# Tuning a minibinder against Cmr5

Our target was the CRISPR type III-B/RAMP module-associated protein Cmr5: MRKYSRDEFSDALQIVTSTINKCEKIQPKFAVGTSQYTLLKNRIKAMYISKALITEDYEIKQYSEEELIDALKPVSSLISKCETGQRKHKVEAPQYKRFQKMIDAMDIAKSLITDELSRRDDFYGNDS

We began with this 64-residue minibinder: MTDEEKVLAAADEVIKALYPEEYQERMRKLAKRIYAEEAAKGKTPDEILDLIIVVLLMHMPEDN

Computed backbone of the complex, before any changes:
Amino acid sequence: MRKYSRDEFSDALQIVTSTINKCEKIQPKFAVGTSQYTLLKNRIKAMYISKALITEDYEIKQYSEEELIDALKPVSSLISKCETGQRKHKVEAPQYKRFQKMIDAMDIAKSLITDELSRRDDFYGNDS
Amino acid sequence: MTDEEKVLAAADEVIKALYPEEYQERMRKLAKRIYAEEAAKGKTPDEILDLIIVVLLMHMPEDN
């Protein structure tokens, strides 16, 4: 087992799935071509990649290295924005804890994406 | 419309989509506070709107 427990993966899966559902619910409120529509589209894709990695779904093999690299941006953006949002509340507040759960889930996603990229580099190797 | 009015109108559409009526005014006040704080830091309207959206995703009441 890597550095995360089964419970941490389960929590991350729940948060990723909920985030997909909420983003898909609000995306139609934004016109195609706006920055918010594009941000939501990229966030949703990064969440599906994260879901595939958390559940060890073979579908992860269908995403290219470029797509995995691109998913790091929405994941990092979520962490940064959740950190900003959580600082507006006291540490013991329920709102702070909700932001922390998202940050923890995104840390897992980031680690898994990075591990998968590293695994692909090592597997395909620089033999030259 | 001012940049603030545009951002808060877009936030209101998200609030109406995600939150039951009884929570909506609290979320509007939160969005307005976030706008004021982040605009004072020099953030752009687009950056502020996405932050508000992320905050709204996280403040969901249980099962709506």

The site was mostly helical and rich in positive charge. Binder helix 1 covered target K22, I26, K29 and F30, while helix 2 offered two glutamates to target K88. Helix 3 lay against target L78, F99 and M102, with binder D50 bridging target R43 and K81.

All structures and binding outcomes here were computed, and none was tested experimentally. Each candidate was built from the baseline, the best design so far, and compared with it. Swaps always refer to binder residues.

## 1. D46E and I53A

The D46E and I53A swaps roughly spared predicted affinity, so the baseline stayed. Position 46 lost its hydrogen bond to target S35, and alanine no longer reached target F30. Binder E62 gained a salt bridge to target K22, which may have compensated.

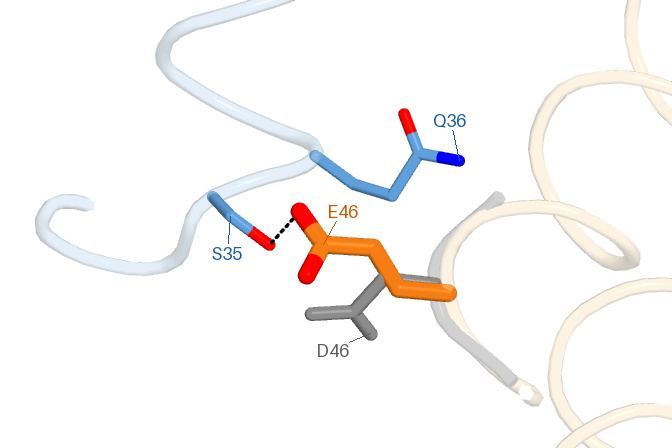
D46E beside target S35 and Q36, with the old side chain gray, the new one orange and target residues blue. Each close-up shows one of several predicted models, with close polar atoms joined by dashes; the text goes by what most predictions agree on, which may be fewer bonds.

## 2. E13G, V14F and E37Q

The computed call for E13G, V14F and E37Q was a loss. Binder E13 and E37 had formed salt bridges with target K29 and K88, while V14 had rested on target I26 and F30. This candidate had no reliable pose, so removing two complementary charges was only a plausible explanation.

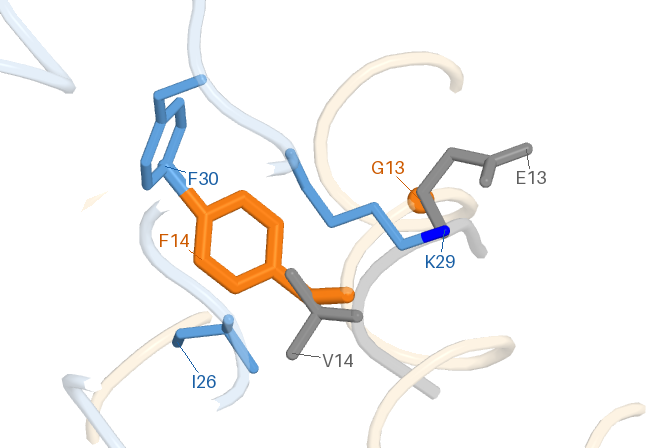
V14F and E13G near target I26, K29 and F30.

## 3. V54I, V55I and H59P

Carrying V54I, V55I and H59P, the binder was expected to attach about as firmly as before. Both isoleucines preserved the valines' contacts, and I54 also reached target R43. Proline gave up the histidine's hydrogen bond to target H89 and its packing against Q95 and F99. We kept the baseline.

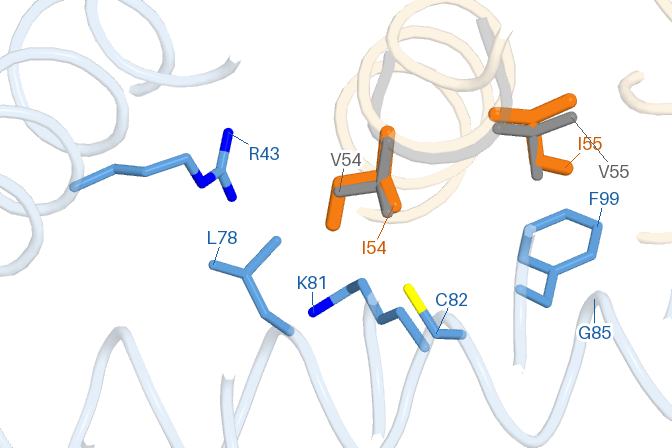
V54I and V55I among target R43, L78, K81 and F99.

## 4. L49E and L57V

As for L49E and L57V, the binder ended up binding worse in the model. L49 had leaned on target Q36, and L57 had held target K22 through packing and a backbone hydrogen bond. Without a trustworthy new pose, the contacts could not explain the loss.

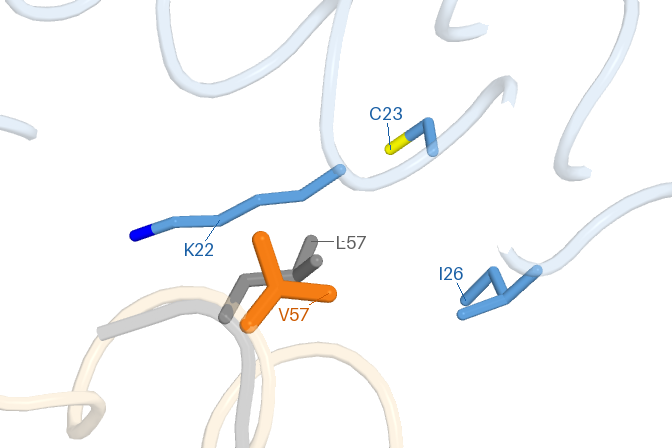
L57V beside target K22, C23 and I26.

## 5. D46L and V54Y

What D46L and V54Y produced was far weaker predicted binding. D46 had hydrogen-bonded to target S35, and V54 had sat against target L78 and K81. The candidate could not be placed with confidence. Since isoleucine had been tolerated at 54, perhaps tyrosine was simply too large, although D46L may also have mattered.

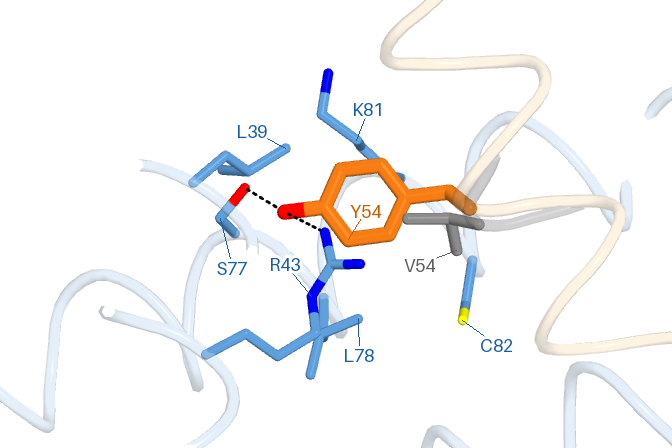
V54Y among target L39, R43, L78 and K81.

## 6. E38N and L49V

The E38N and L49V swaps compromised predicted affinity. Asparagine lost the salt bridge to target K88, and the binder adopted a different pose, with position 49 leaving target Q36 and only grazing R98. That rearrangement made it hard to blame either swap.

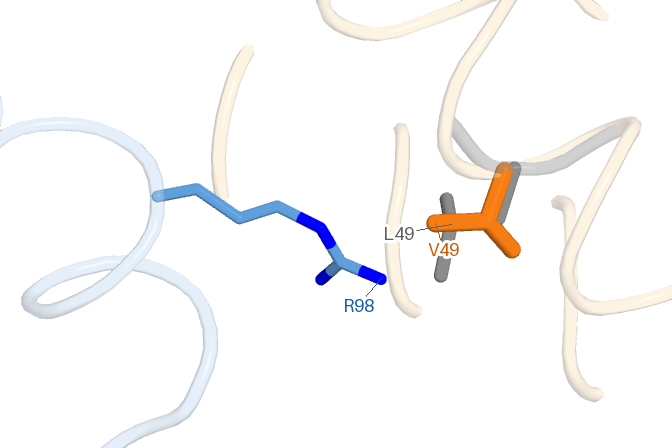
L49V near target R98, with the old binder laid onto the new pose.

## 7. V14R and L18W

For V14R and L18W, the computed binding call was a loss. Each position shed a partner: R14 kept target F30 but lost I26, while W18 kept target I26 but lost K22. The salt bridge from binder E13 to target K29 also disappeared, though binder R33 gained a hydrogen bond to the backbone of target K88. Bulkier side chains may have disturbed the fit of helix 1.

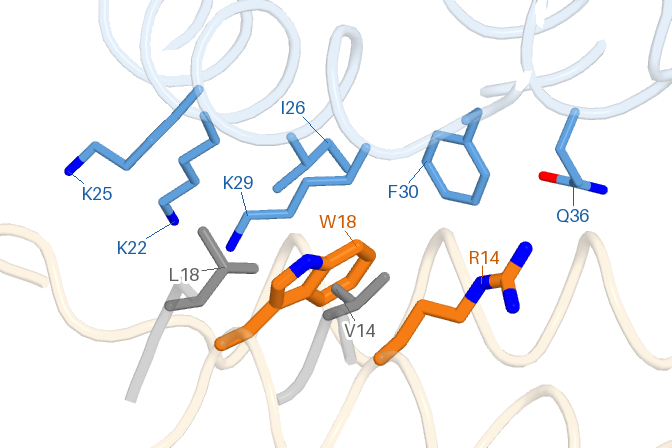
L18W and V14R facing target K22, I26, K29 and F30.

## 8. M58A and M60G

With M58A and M60G, the binder was predicted to attach far more firmly, and this became the baseline. A58 still touched target F99 and M102, though no longer C82. Position 60 traded packing on target K22 for a backbone hydrogen bond to R98, and binder L57 reached target C23.

Why might smaller be better? Trimming two long side chains may have let the end of helix 3 settle, with glycine freeing the following loop. The swaps came together, so neither earned the credit alone.

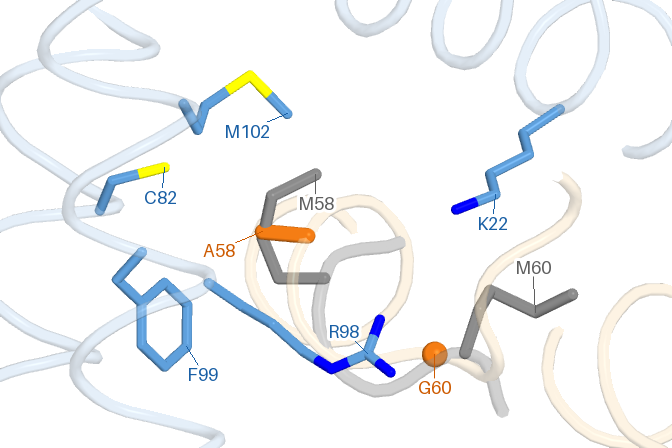
M58A and M60G among target K22, C82, R98, F99 and M102.

## 9. V14F and V54E

As for V14F and V54E, modeled binding ended up far worse, with no dependable pose. V14 had contacted target I26 and F30, and V54 target L78 and K81. Burying a carboxylate at 54 could be costly even near a lysine. However, V14F had also appeared in an earlier loss and remained a suspect.

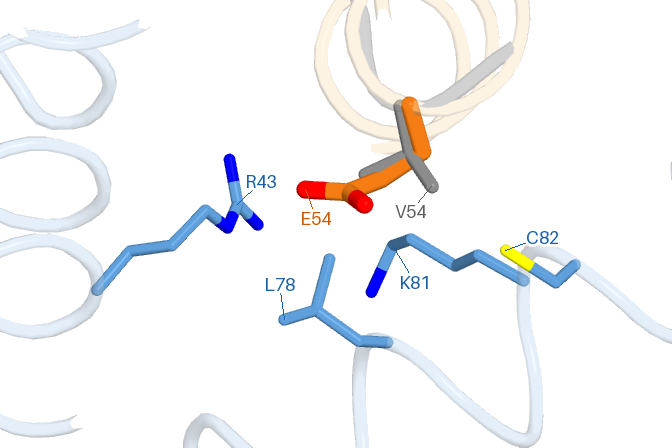
V54E laid onto the earlier design's pose, near target R43, L78, K81 and C82.

## 10. M27K, L57I and H59A

What M27K, L57I and H59A produced was tighter predicted binding, and all three entered the baseline. Position 27 made no lasting target contact either way. I57 held target K22 but lost C23, and A59 left target Q95.

Meanwhile, binder D63 packed against that Q95 and formed a salt bridge with target R98, while binder I34 lost target K88. The new loop contacts plausibly contributed, though no swap was isolated.

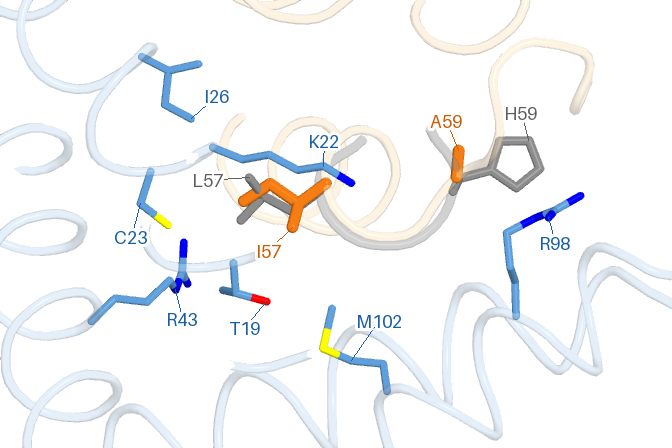
L57I and H59A near target K22, C23, R98 and M102.

## 11. E13D, I57Q and D63N

The E13D, I57Q and D63N swaps reduced predicted affinity. The shorter D13 touched target K29 without a salt bridge, and neutral N63 let go of target Q95 and R98. Because Q57 preserved both contacts with target K22, the lost charge pairs seemed the likelier cause.

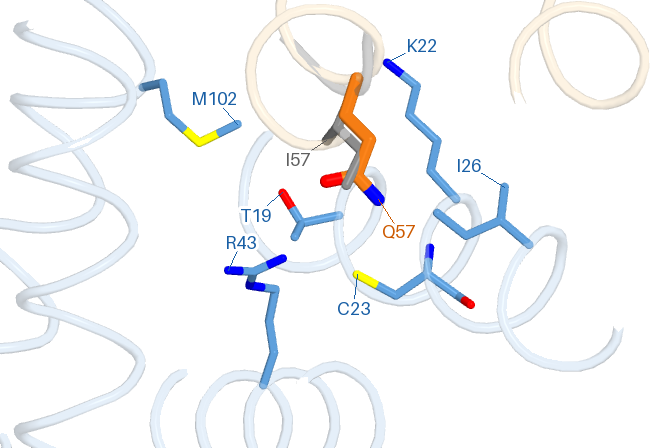
I57Q among target T19, K22, C23 and I26.

## 12. A10L and E38W

The computed call for A10L and E38W was essentially no change, and neither was kept. Leucine rested on target F30, which alanine had only brushed. Tryptophan exchanged the salt bridge to target K88 for packing on T84. Added surface contact may have offset the lost charge pair.

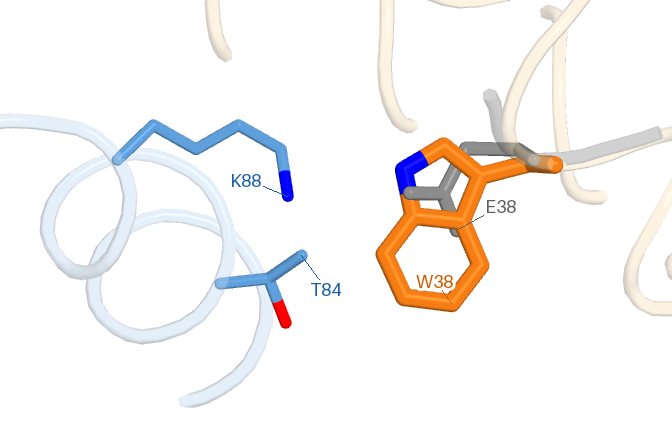
E38W beside target T84 and K88.

## 13. L18G, E38D and I57L

Carrying L18G, E38D and I57L, the binder was expected to attach far less firmly. D38 still paired with target K88, and L57 restored the starting residue. Glycine, however, lost target K22 and I26, and binder E13 lost its salt bridge to target K29. That pointed toward L18G, since glycine both removes packing and tends to destabilize helices.

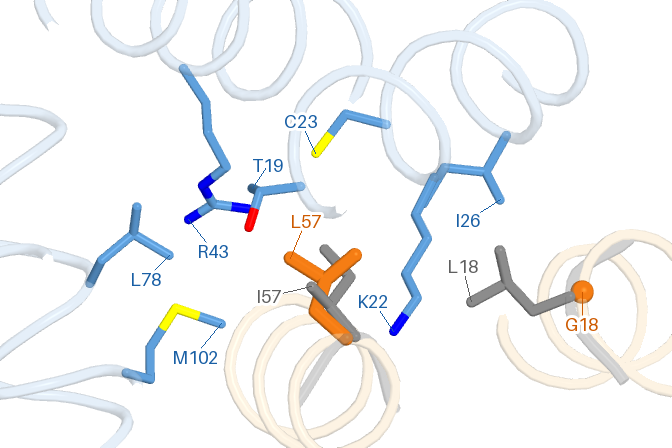
I57L and L18G near target K22, C23 and I26.

## 14. V14N and D63A

As for V14N and D63A, the binder ended up with far worse predicted binding. Polar N14 kept target I26 but lost F30, and binder E13 parted from target K29. A63 lost target Q95 and R98. Weakening two separate patches probably accounted for the size of the drop.

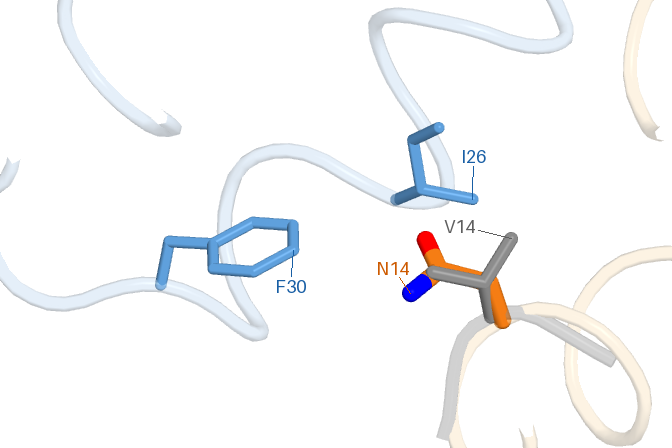
V14N beside target I26 and F30.

## 15. K32R and L51Y

What K32R and L51Y produced was largely unaltered binding in the model, so the baseline stood. Position 32 stayed off the interface. Tyrosine kept the leucine's contacts with target K81 and T84 and added a hydrogen bond to the backbone of G85, without evident benefit.

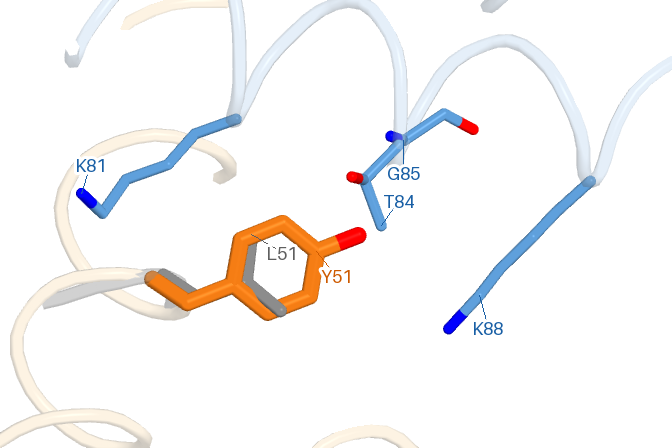
L51Y among target K81, T84, G85 and K88.

## 16. D50N and I57S

The D50N and I57S swaps left predicted affinity about the same and were not adopted. N50 lost the salt bridges to target R43 and K81 but hydrogen-bonded to Q36. S57 retained only the backbone hydrogen bond to target K22. The contacts did not readily explain why these losses cost so little.

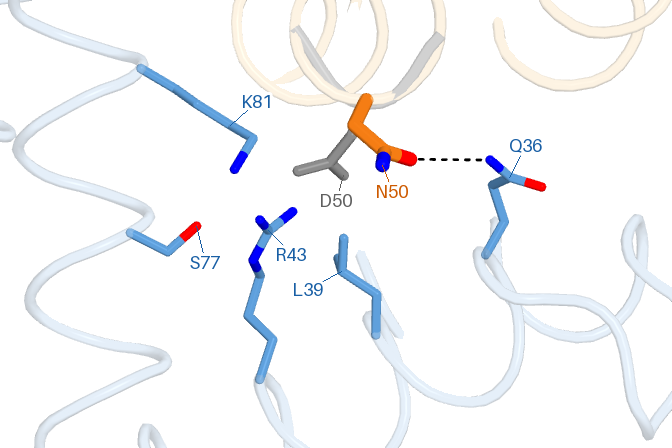
D50N among target Q36, L39, R43 and K81.

## What this target wanted

The best design was candidate 10, carrying M27K, L57I, M58A, H59A and M60G. It had a confidently modeled interface and was predicted to bind far better than the start.

Its sequence was: MTDEEKVLAAADEVIKALYPEEYQERKRKLAKRIYAEEAAKGKTPDEILDLIIVVLIAAGPEDN

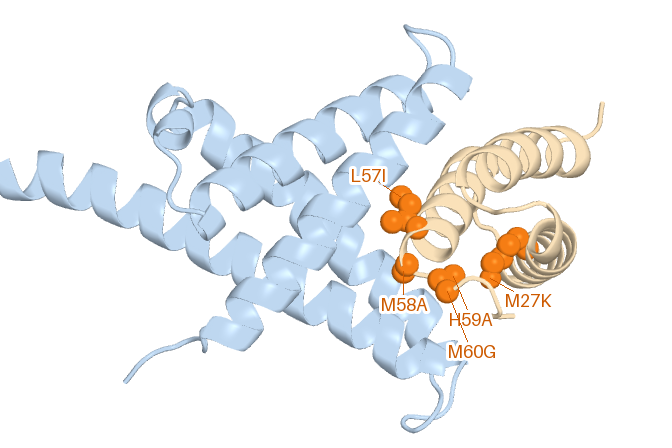
The final complex, with the target pale blue, the binder pale orange and side chains changed from the start as orange spheres.

The predictions favored aliphatic side chains at binder 14 and 18, over target K22, I26 and F30, and valine or isoleucine at binder 54, against target L78 and K81. They also favored acidic partners for target K29 and R98, supplied by binder E13 and D63, and small residues at binder 58 through 60. Binder 50, 51 and 57 appeared more forgiving.

Every candidate combined swaps, so these preferences remained inferences. With that caution, the predictions argued against bulky or polar residues at binder 14, glycine or tryptophan at 18, tyrosine or glutamate at 54, and breaking the salt bridges from 13 and 63.